Scientist: What surface does the binder cover on this target, a tRNA (adenine(58)-N(1))-methyltransferase from rosids?

Colleague: An exposed strand edge and the largely hydrophobic helix faces on either side. All structures and outcomes here are computed predictions, untested by experiment.

Scientist: The target sequence is MYLEDVPGCLVLESGTGSGSLTTSLARAVAPTGHVHTFDFHEQRAGSARDDFERTGLSSLISVRVRDIQGGGFPNEFAGLADAVFLDLPQPWLAIPSAEKMLK

The starting binder, a 65-residue minibinder, is MRKLGRKRIIFVFPEPPTEEELKKFKEGLEKVKAKRSKDIEIVIIYPPDPETLEKIIKIVFEILQ

The two are predicted to dock like this:
Amino acid sequence: MYLEDVPGCLVLESGTGSGSLTTSLARAVAPTGHVHTFDFHEQRAGSARDDFERTGLSSLISVRVRDIQGGGFPNEFAGLADAVFLDLPQPWLAIPSAEKMLK
Amino acid sequence: MRKLGRKRIIFVFPEPPTEEELKKFKEGLEKVKAKRSKDIEIVIIYPPDPETLEKIIKIVFEILQ
Repeated sequence: MYLEDVPGCLVLESGTGSGSLTTSLARAVAPTGHVHTFDFHEQRAGSARDDFERTGLSSLISVRVRDIQGGGFPNEFAGLADAVFLDLPQPWLAIPSAEKMLK
Repeated sequence: MRKLGRKRIIFVFPEPPTEEELKKFKEGLEKVKAKRSKDIEIVIIYPPDPETLEKIIKIVFEILQ
């Protein structure tokens, strides 16, 4: 009855924010998947990373500082993502990059 | 059962998107489709609370299987 029946996935998320969505994504892909989340705001990303370490989620979540809305996702993920989640002020600007990241 | 070839971008909003926001999504999708041969599926969710969000996320990943 554990969430381990959910398939392992590589998930990209932009707009880490409080980490609430990130946490839900990590639980959905555990134990085999991974979430790469990005926030433009350096201090917010740092706080979220600390929170994930405190709650035992750091093995499932990588937090990076990056302006996805303006510059897109890192090309290292091109063609690798199973899903892309966008929680941004103008998320349509990230559609071209998100499309390139999906399998 | 699998779903072939569809690419999904999930947008999370605190409230239902406005008409202007929907217009922006349409323009962005058309621009990408004009340059690509593959279909793109846009999924928009606006869960009212974190508990509902978690349930929706679980369903989303079951469908991706």

Its first strand pairs with target V84 and L86, and its two helices lie alongside. What does the binder substitution L53→I do? That leucine, in the second helix, rests on target L21.

Colleague: The modelled interface deteriorates, and no reliable pose emerges. Isoleucine branches nearer the backbone, which may suit this helical site less well.

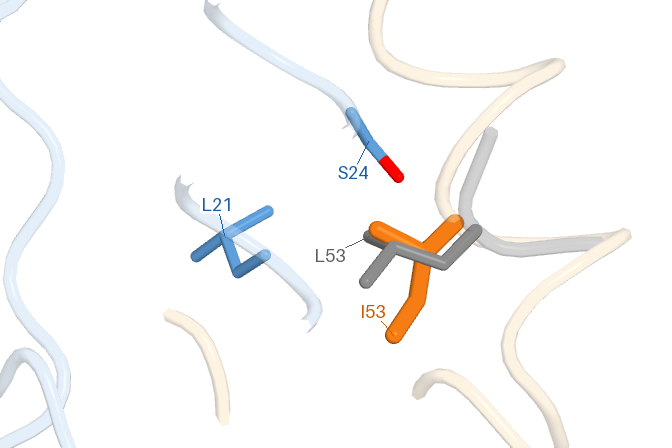
L53→I near target L21 and S24, with the old side chain gray, the new one orange and target residues blue. Each close-up shows one of several predicted models, with close polar atoms joined by dashes; the text counts only contacts that most of the models share.

Scientist: And K7→R + E54→D? Loop residue K7 touches target L102 and K103, while E54 grazes target S24 and R27.

Colleague: Predicted binding is essentially unchanged, although R7 forms a salt bridge with target E99 and D54 hydrogen-bonds to target S24. Exposed polar bonds may barely repay the cost of displacing water.

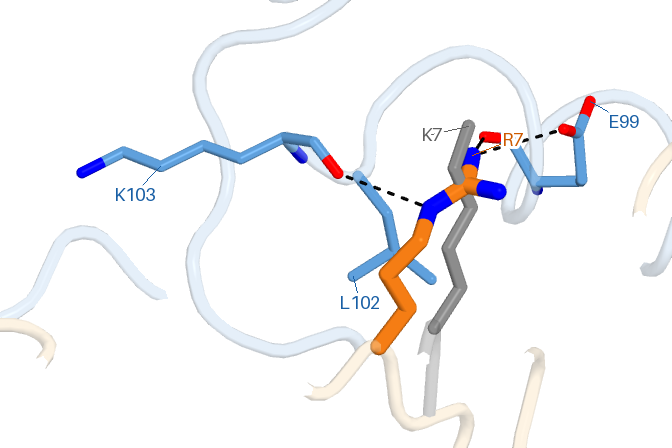
K7→R beside target E99, L102 and K103.

Scientist: What about F11→V + K35→L? The binder's F11, on the pairing strand, contacts target L86, P91 and I95. K35 has no lasting partner.

Colleague: The modelled interface improves greatly, and this design becomes the parent. Valine keeps target L86 and P91, while binder I9 reaches target E99 and binder I42 reaches target I95. A smaller, strand-favoring residue may let the surfaces settle together, though L35 could contribute without touching the target.

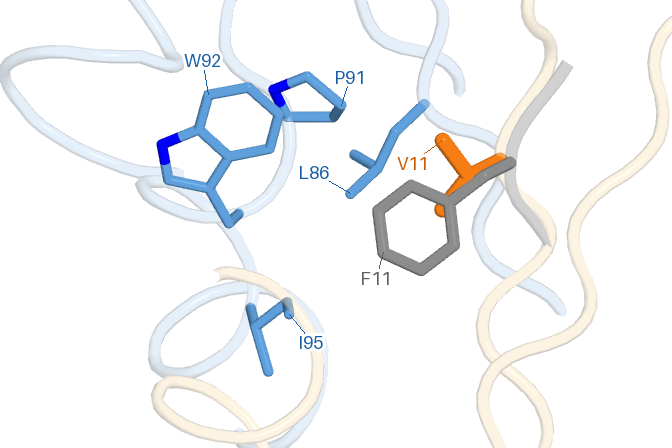
F11→V among target L86, P91, W92 and I95.

Scientist: How does K24→M + F25→A + F61→D + E62→T fare? In the first helix, K24 touches target W92, and F25 touches target P91, W92 and I95. In the second, F61 nestles among target V11, L25, A28, V29 and F85, while E62 makes no regular contact.

Colleague: It is expected to hurt badly, leaving no dependable pose. Putting a charge into F61's hydrophobic pocket is a plausible cause, but the substitutions cannot be separated.

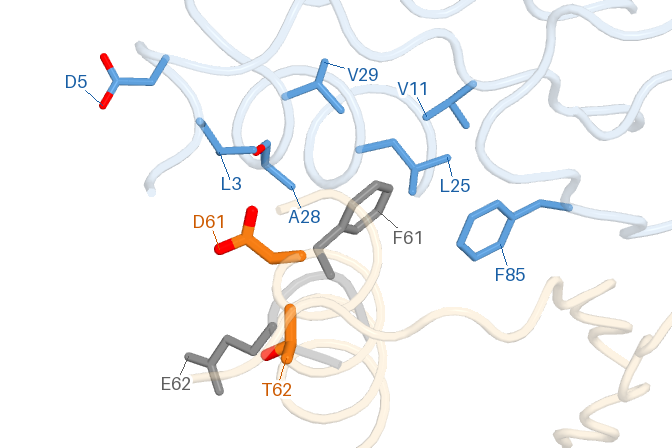
F61→D + E62→T with target L3, D5, V11, L25, A28, V29 and F85.

Scientist: Consider G28→A + L29→F + V32→I + I40→Q. G28 and L29 brush target I95, V32 sits against target I95, P96 and E99, and I40 meets that same glutamate.

Colleague: This design is predicted to bind much more weakly. A28 now lies against target I95, F29 has no stable partner, and I32 and Q40 keep the old ones. Binder I9 trades target I95 for L102. Added bulk may displace the first helix, but the contacts explain little.

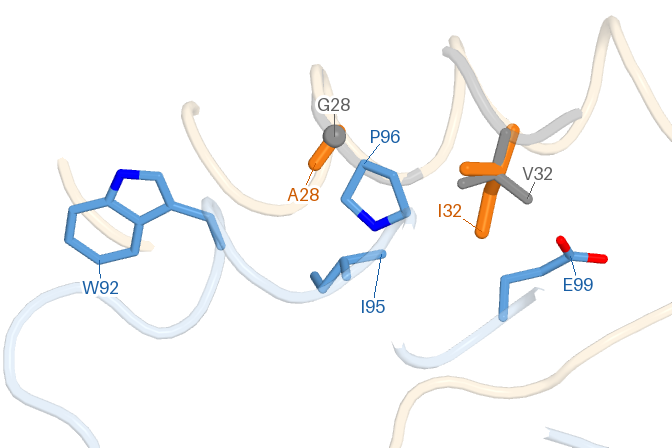
V32→I + G28→A facing target W92, I95, P96 and E99.

Scientist: Take K7→R + R8→L + E54→D + I57→V. K7 touches target L102, R8 skims target V84 and L102, E54 skims target S24, and I57 covers target L21, S24, L25 and F85.

Colleague: The modelled interface improves, so all four carry forward. L8 makes a backbone hydrogen bond with target V84, and V57 keeps only target S24 and L25. R7 and D54 again bond to target E99 and S24. That pair was neutral earlier, which points toward L8 or V57, although the parent has since changed.

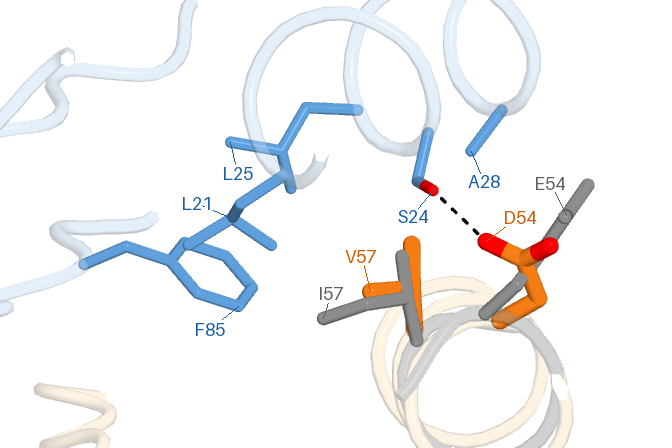
I57→V + E54→D against target L21, S24, L25, A28 and F85.

Scientist: What happens with I10→V + V11→W + V12→L + F61→L? Binder I10 and V12 make backbone bonds to the target strand and touch its F85 and D87, respectively. Binder V11 meets target L86 and P91, and F61 fills its pocket.

Colleague: The modelled interface deteriorates sharply, with no trustworthy pose. Tryptophan may crowd a site where the design with valine outdid phenylalanine, though the other substitutions could share the blame.

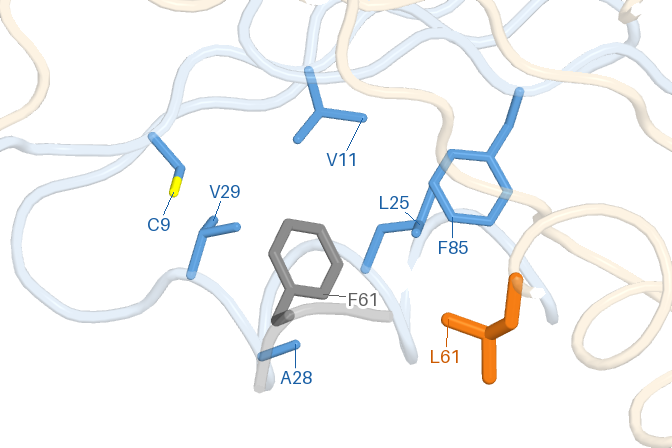
F61→L, overlaid on the parent's pose, with target C9, V11, L25, A28, V29 and F85.

Scientist: And I9→D alone? This strand residue lies against target L86, A98 and L102.

Colleague: Predicted binding is far weaker, and the binder finds no convincing placement. Those neighbors are nonpolar, so a carboxylate would probably shed water without gaining a partner. Aspartate also favors strands poorly.

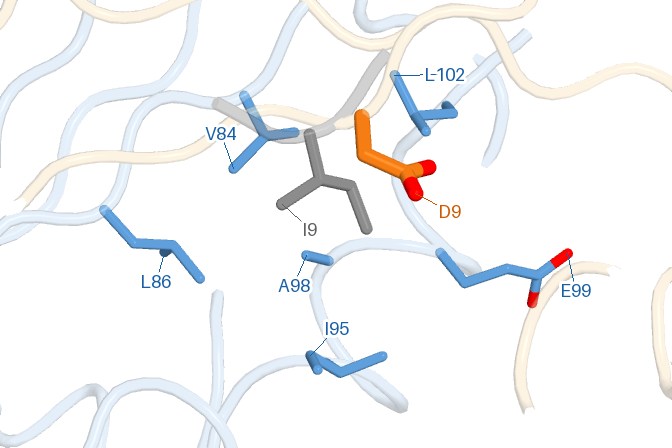
I9→D, overlaid on the parent's pose, with target V84, L86, I95, A98, E99 and L102.

Scientist: What does F25→V do? The ring contacts target P91, W92 and I95.

Colleague: It is expected to help, and it joins the parent. V25 only grazes target W92 and I95, binder I9 gains target E99, and binder V11 loses target L86. The contacts offer no clear explanation, but less bulk may ease the first helix's fit.

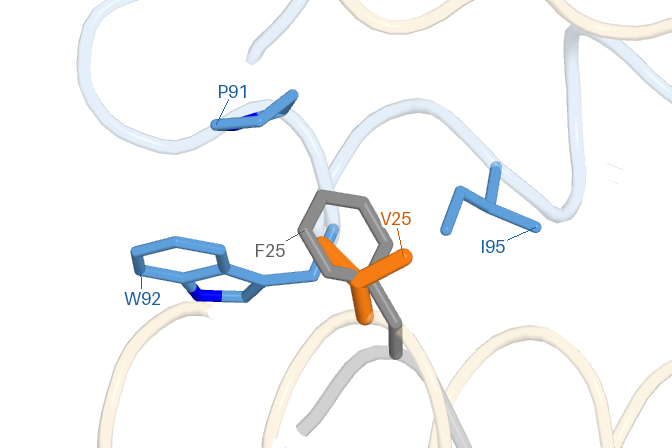
F25→V beside target P91, W92 and I95.

Scientist: How about R7→A? The arginine forms a salt bridge with target E99, bonds to the backbone of target E99 and K103, and touches target L102.

Colleague: The design is predicted to bind more weakly. Alanine retains only the leucine contact, and binder I9 and I42 lose contacts too. A long, positive side chain seems to help secure this loop.

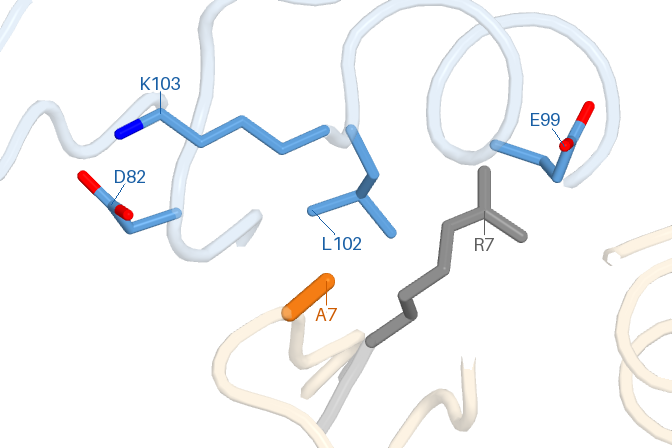
R7→A near target D82, E99, L102 and K103.

Scientist: What comes of G5→P + I10→V? Loop residue G5 has no consistent contact, while I10 pairs with target V84 and L86 and leans on target F85.

Colleague: The modelled interface deteriorates. V10 keeps those partners and P5 finds none, but R7 loses its bond to target E99's backbone. Proline might restrict the loop, or valine might fit less snugly.

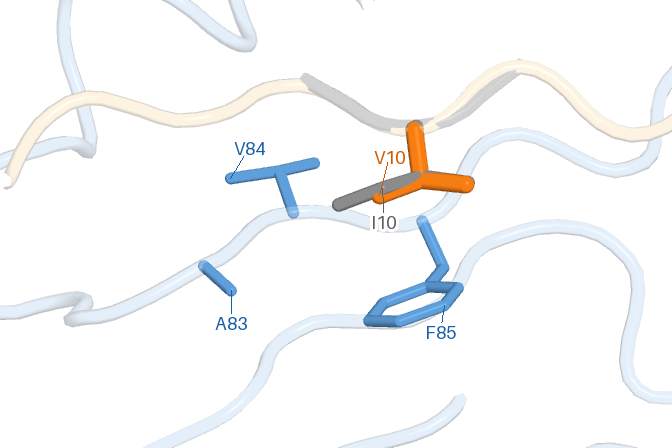
I10→V alongside target A83, V84 and F85.

Scientist: And R7→G + I10→Q + E21→L + L53→F? R7 holds target E99, L102 and K103, and I10 lies on target F85. Binder E21 touches target W92, and L53 touches target L21.

Colleague: Together they are expected to hurt severely, and no credible pose remains. Glycine removes the arginine's bonds and glutamine puts a polar group beside an aromatic ring, but neither effect is isolated.

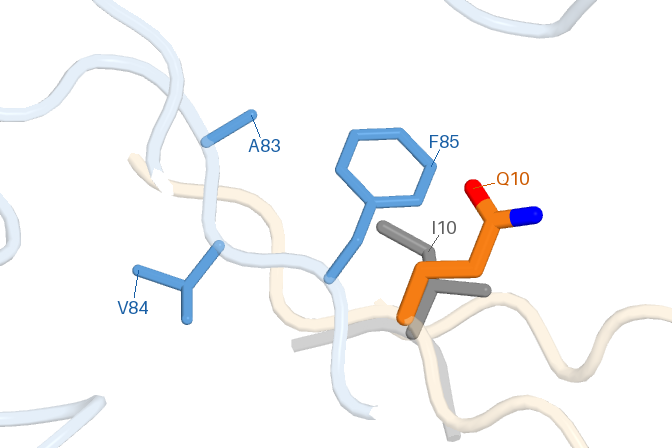
I10→Q alongside target A83, V84 and F85.

Scientist: What about I10→V + K58→Q? I10 is the strand residue over target F85, and K58, in the second helix, lacks a regular partner.

Colleague: Weaker binding is predicted. V10 preserves the pairing and Q58 stays free, yet binder R7 and I9 let go of target E99. The substituted sites' own contacts don't explain this.

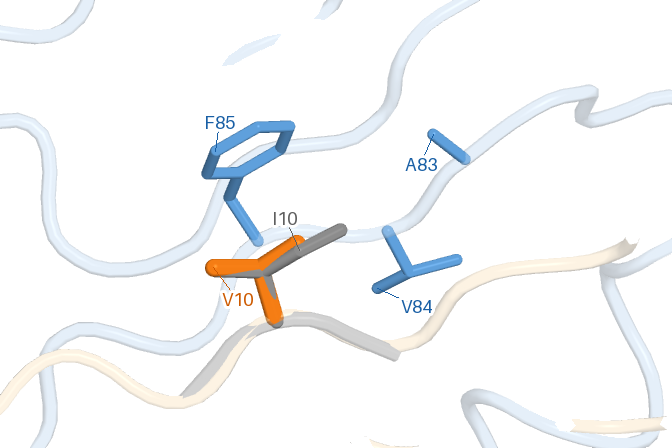
I10→V next to target A83, V84 and F85.

Scientist: Consider V12→Y + V32→H. V12 bonds to target L86's backbone and touches target D87, while V32 meets target I95, P96 and E99.

Colleague: The modelled interface deteriorates. Y12 adds target L21, but H32 keeps only target P96, and R7 loses its bonds to target E99. Histidine may fit poorly where compact valine sat, though tyrosine could also matter.

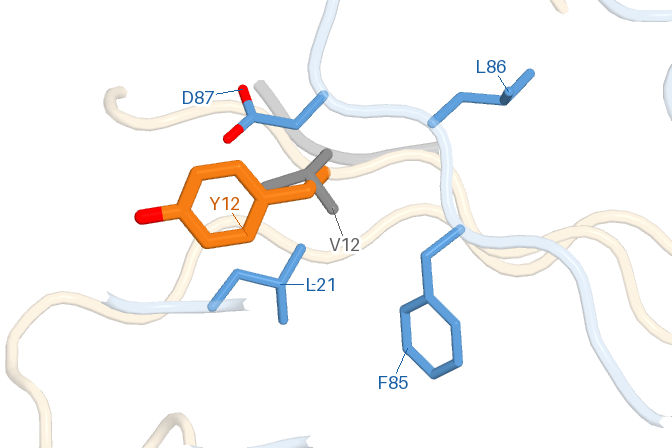
V12→Y with target L21, F85, L86 and D87.

Scientist: How does I10→V + L29→F + P50→D + K58→Q fare? I10 rests on target F85, L29 brushes target I95, P50 brushes target S20, and K58 has no firm contact.

Colleague: It is predicted to bind more tightly and becomes the parent. D50 hydrogen-bonds to target S20, and binder L8 gains a backbone bond with target D82, although R7 gives up target E99. Since I10→V + K58→Q hurt this same parent, adding F29 and D50 makes the difference. D50 is the likelier contributor, as F29 still only skims target I95.

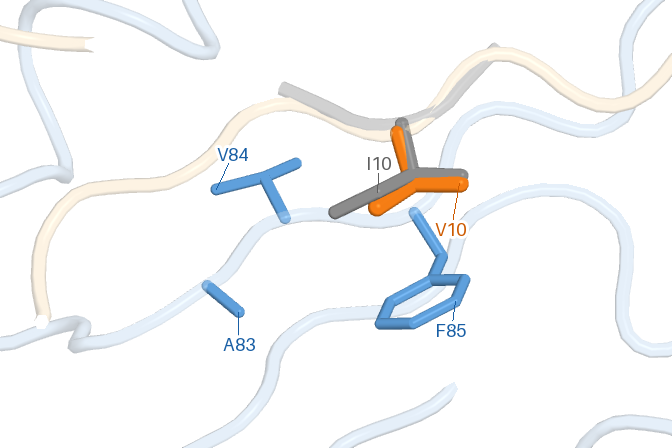
I10→V by target A83, V84 and F85.

Scientist: And R36→A + F61→M? Loop residue R36 forms a salt bridge with target E99 and bonds to the backbone of target E99 and K103. F61 contacts target C9, V11, L25, A28, V29 and F85.

Colleague: The modelled interface holds roughly level, so the parent stays. A36 hardly reaches target E99, but binder K38 takes over the salt bridge, perhaps compensating. M61 keeps target L25, A28 and F85, suggesting that a flexible hydrophobic side chain can serve there.

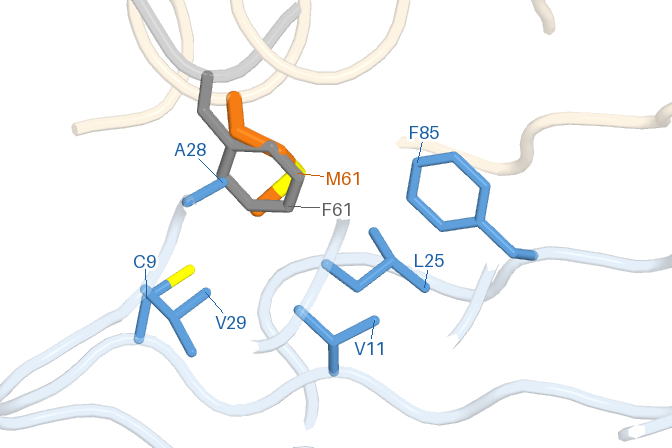
F61→M among target C9, V11, L25, A28, V29 and F85.

Scientist: Take R6→K + E21→Q + K24→Y + V32→Y. R6 forms a salt bridge with target D82 and bonds to target P7's backbone. Binder E21 and K24 touch target W92, and V32 touches target I95, P96 and E99.

Colleague: Predicted binding weakens greatly. Q21 and Y24 stay on the tryptophan, but K6 loses its hold and Y32 keeps only target P96. The bonds from L8 to target D82 and from D50 to target S20 also vanish. Every design enlarging V32 has fared worse, though always with other substitutions.

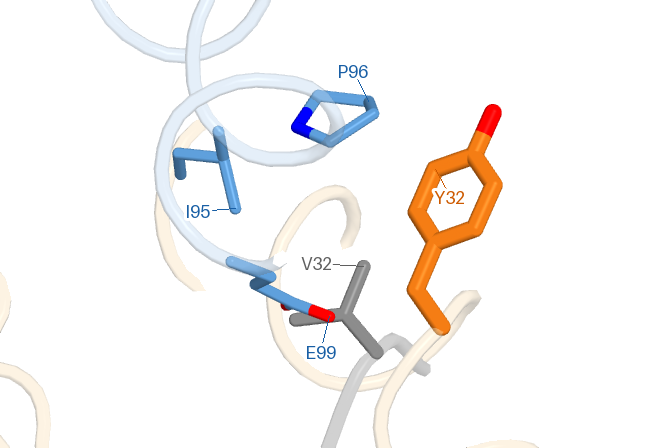
V32→Y facing target I95, P96 and E99.

Scientist: What does L53→F do alone? The leucine still rests on target L21.

Colleague: It is expected to hurt, even though the ring keeps target L21 and adds S24. Isoleucine also fared worse, so leucine's shape seems to matter more than extra contact.

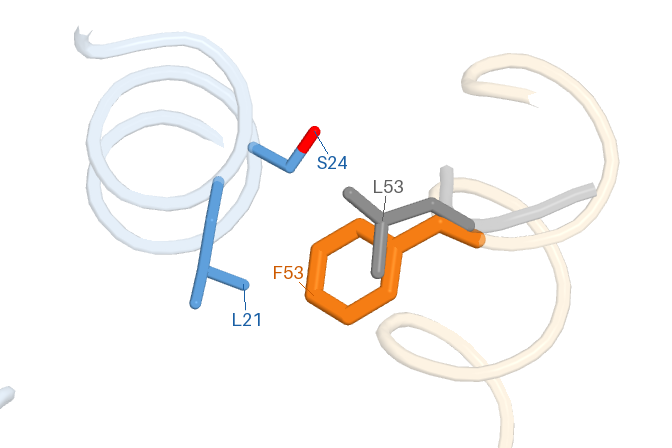
L53→F near target L21 and S24.

Scientist: Which design is best overall, and what does this target want?

Colleague: The parent that gained I10→V + L29→F + P50→D + K58→Q, predicted to bind far more tightly than the start, with a confidently modelled interface: MRKLGRRLIVVVFPEPPTEEELKKVKEGFEKVKALRSKDIEIVIIYPPDDETLDKIVQIVFEILQ

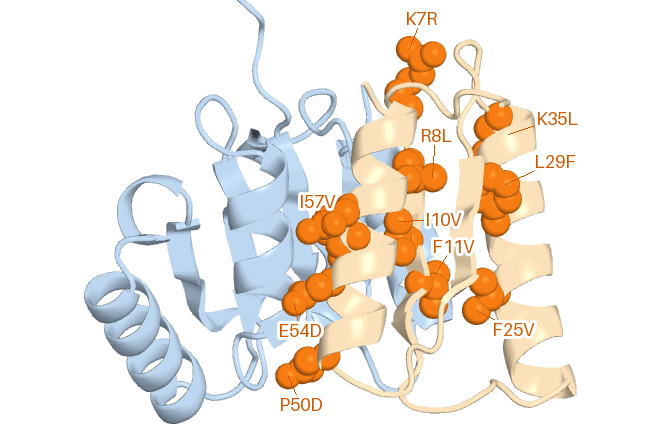
The final complex, with the target pale blue, the binder pale orange and side chains differing from the start as orange spheres.

Colleague: The predictions favor a binder strand paired with target D82, V84 and L86, with hydrophobic I9 against target A98 and L102 and compact V11 against target P91. In the first helix they favor modest bulk at 25 and, less certainly, at 32, facing the target's W92 to E99 stretch. In the second, they favor leucine at 53, a sizeable hydrophobic residue at 61 and, tentatively, aspartates at 50 and 54 for target S20 and S24. Positive loop residues at 6, 7 and 36 suit the rim around target D82, E99 and K103, though R36 appears replaceable. They disfavor a negative charge at 9 and probably at 61, truncating R7, and large rings at 11, 25, 32 or 53.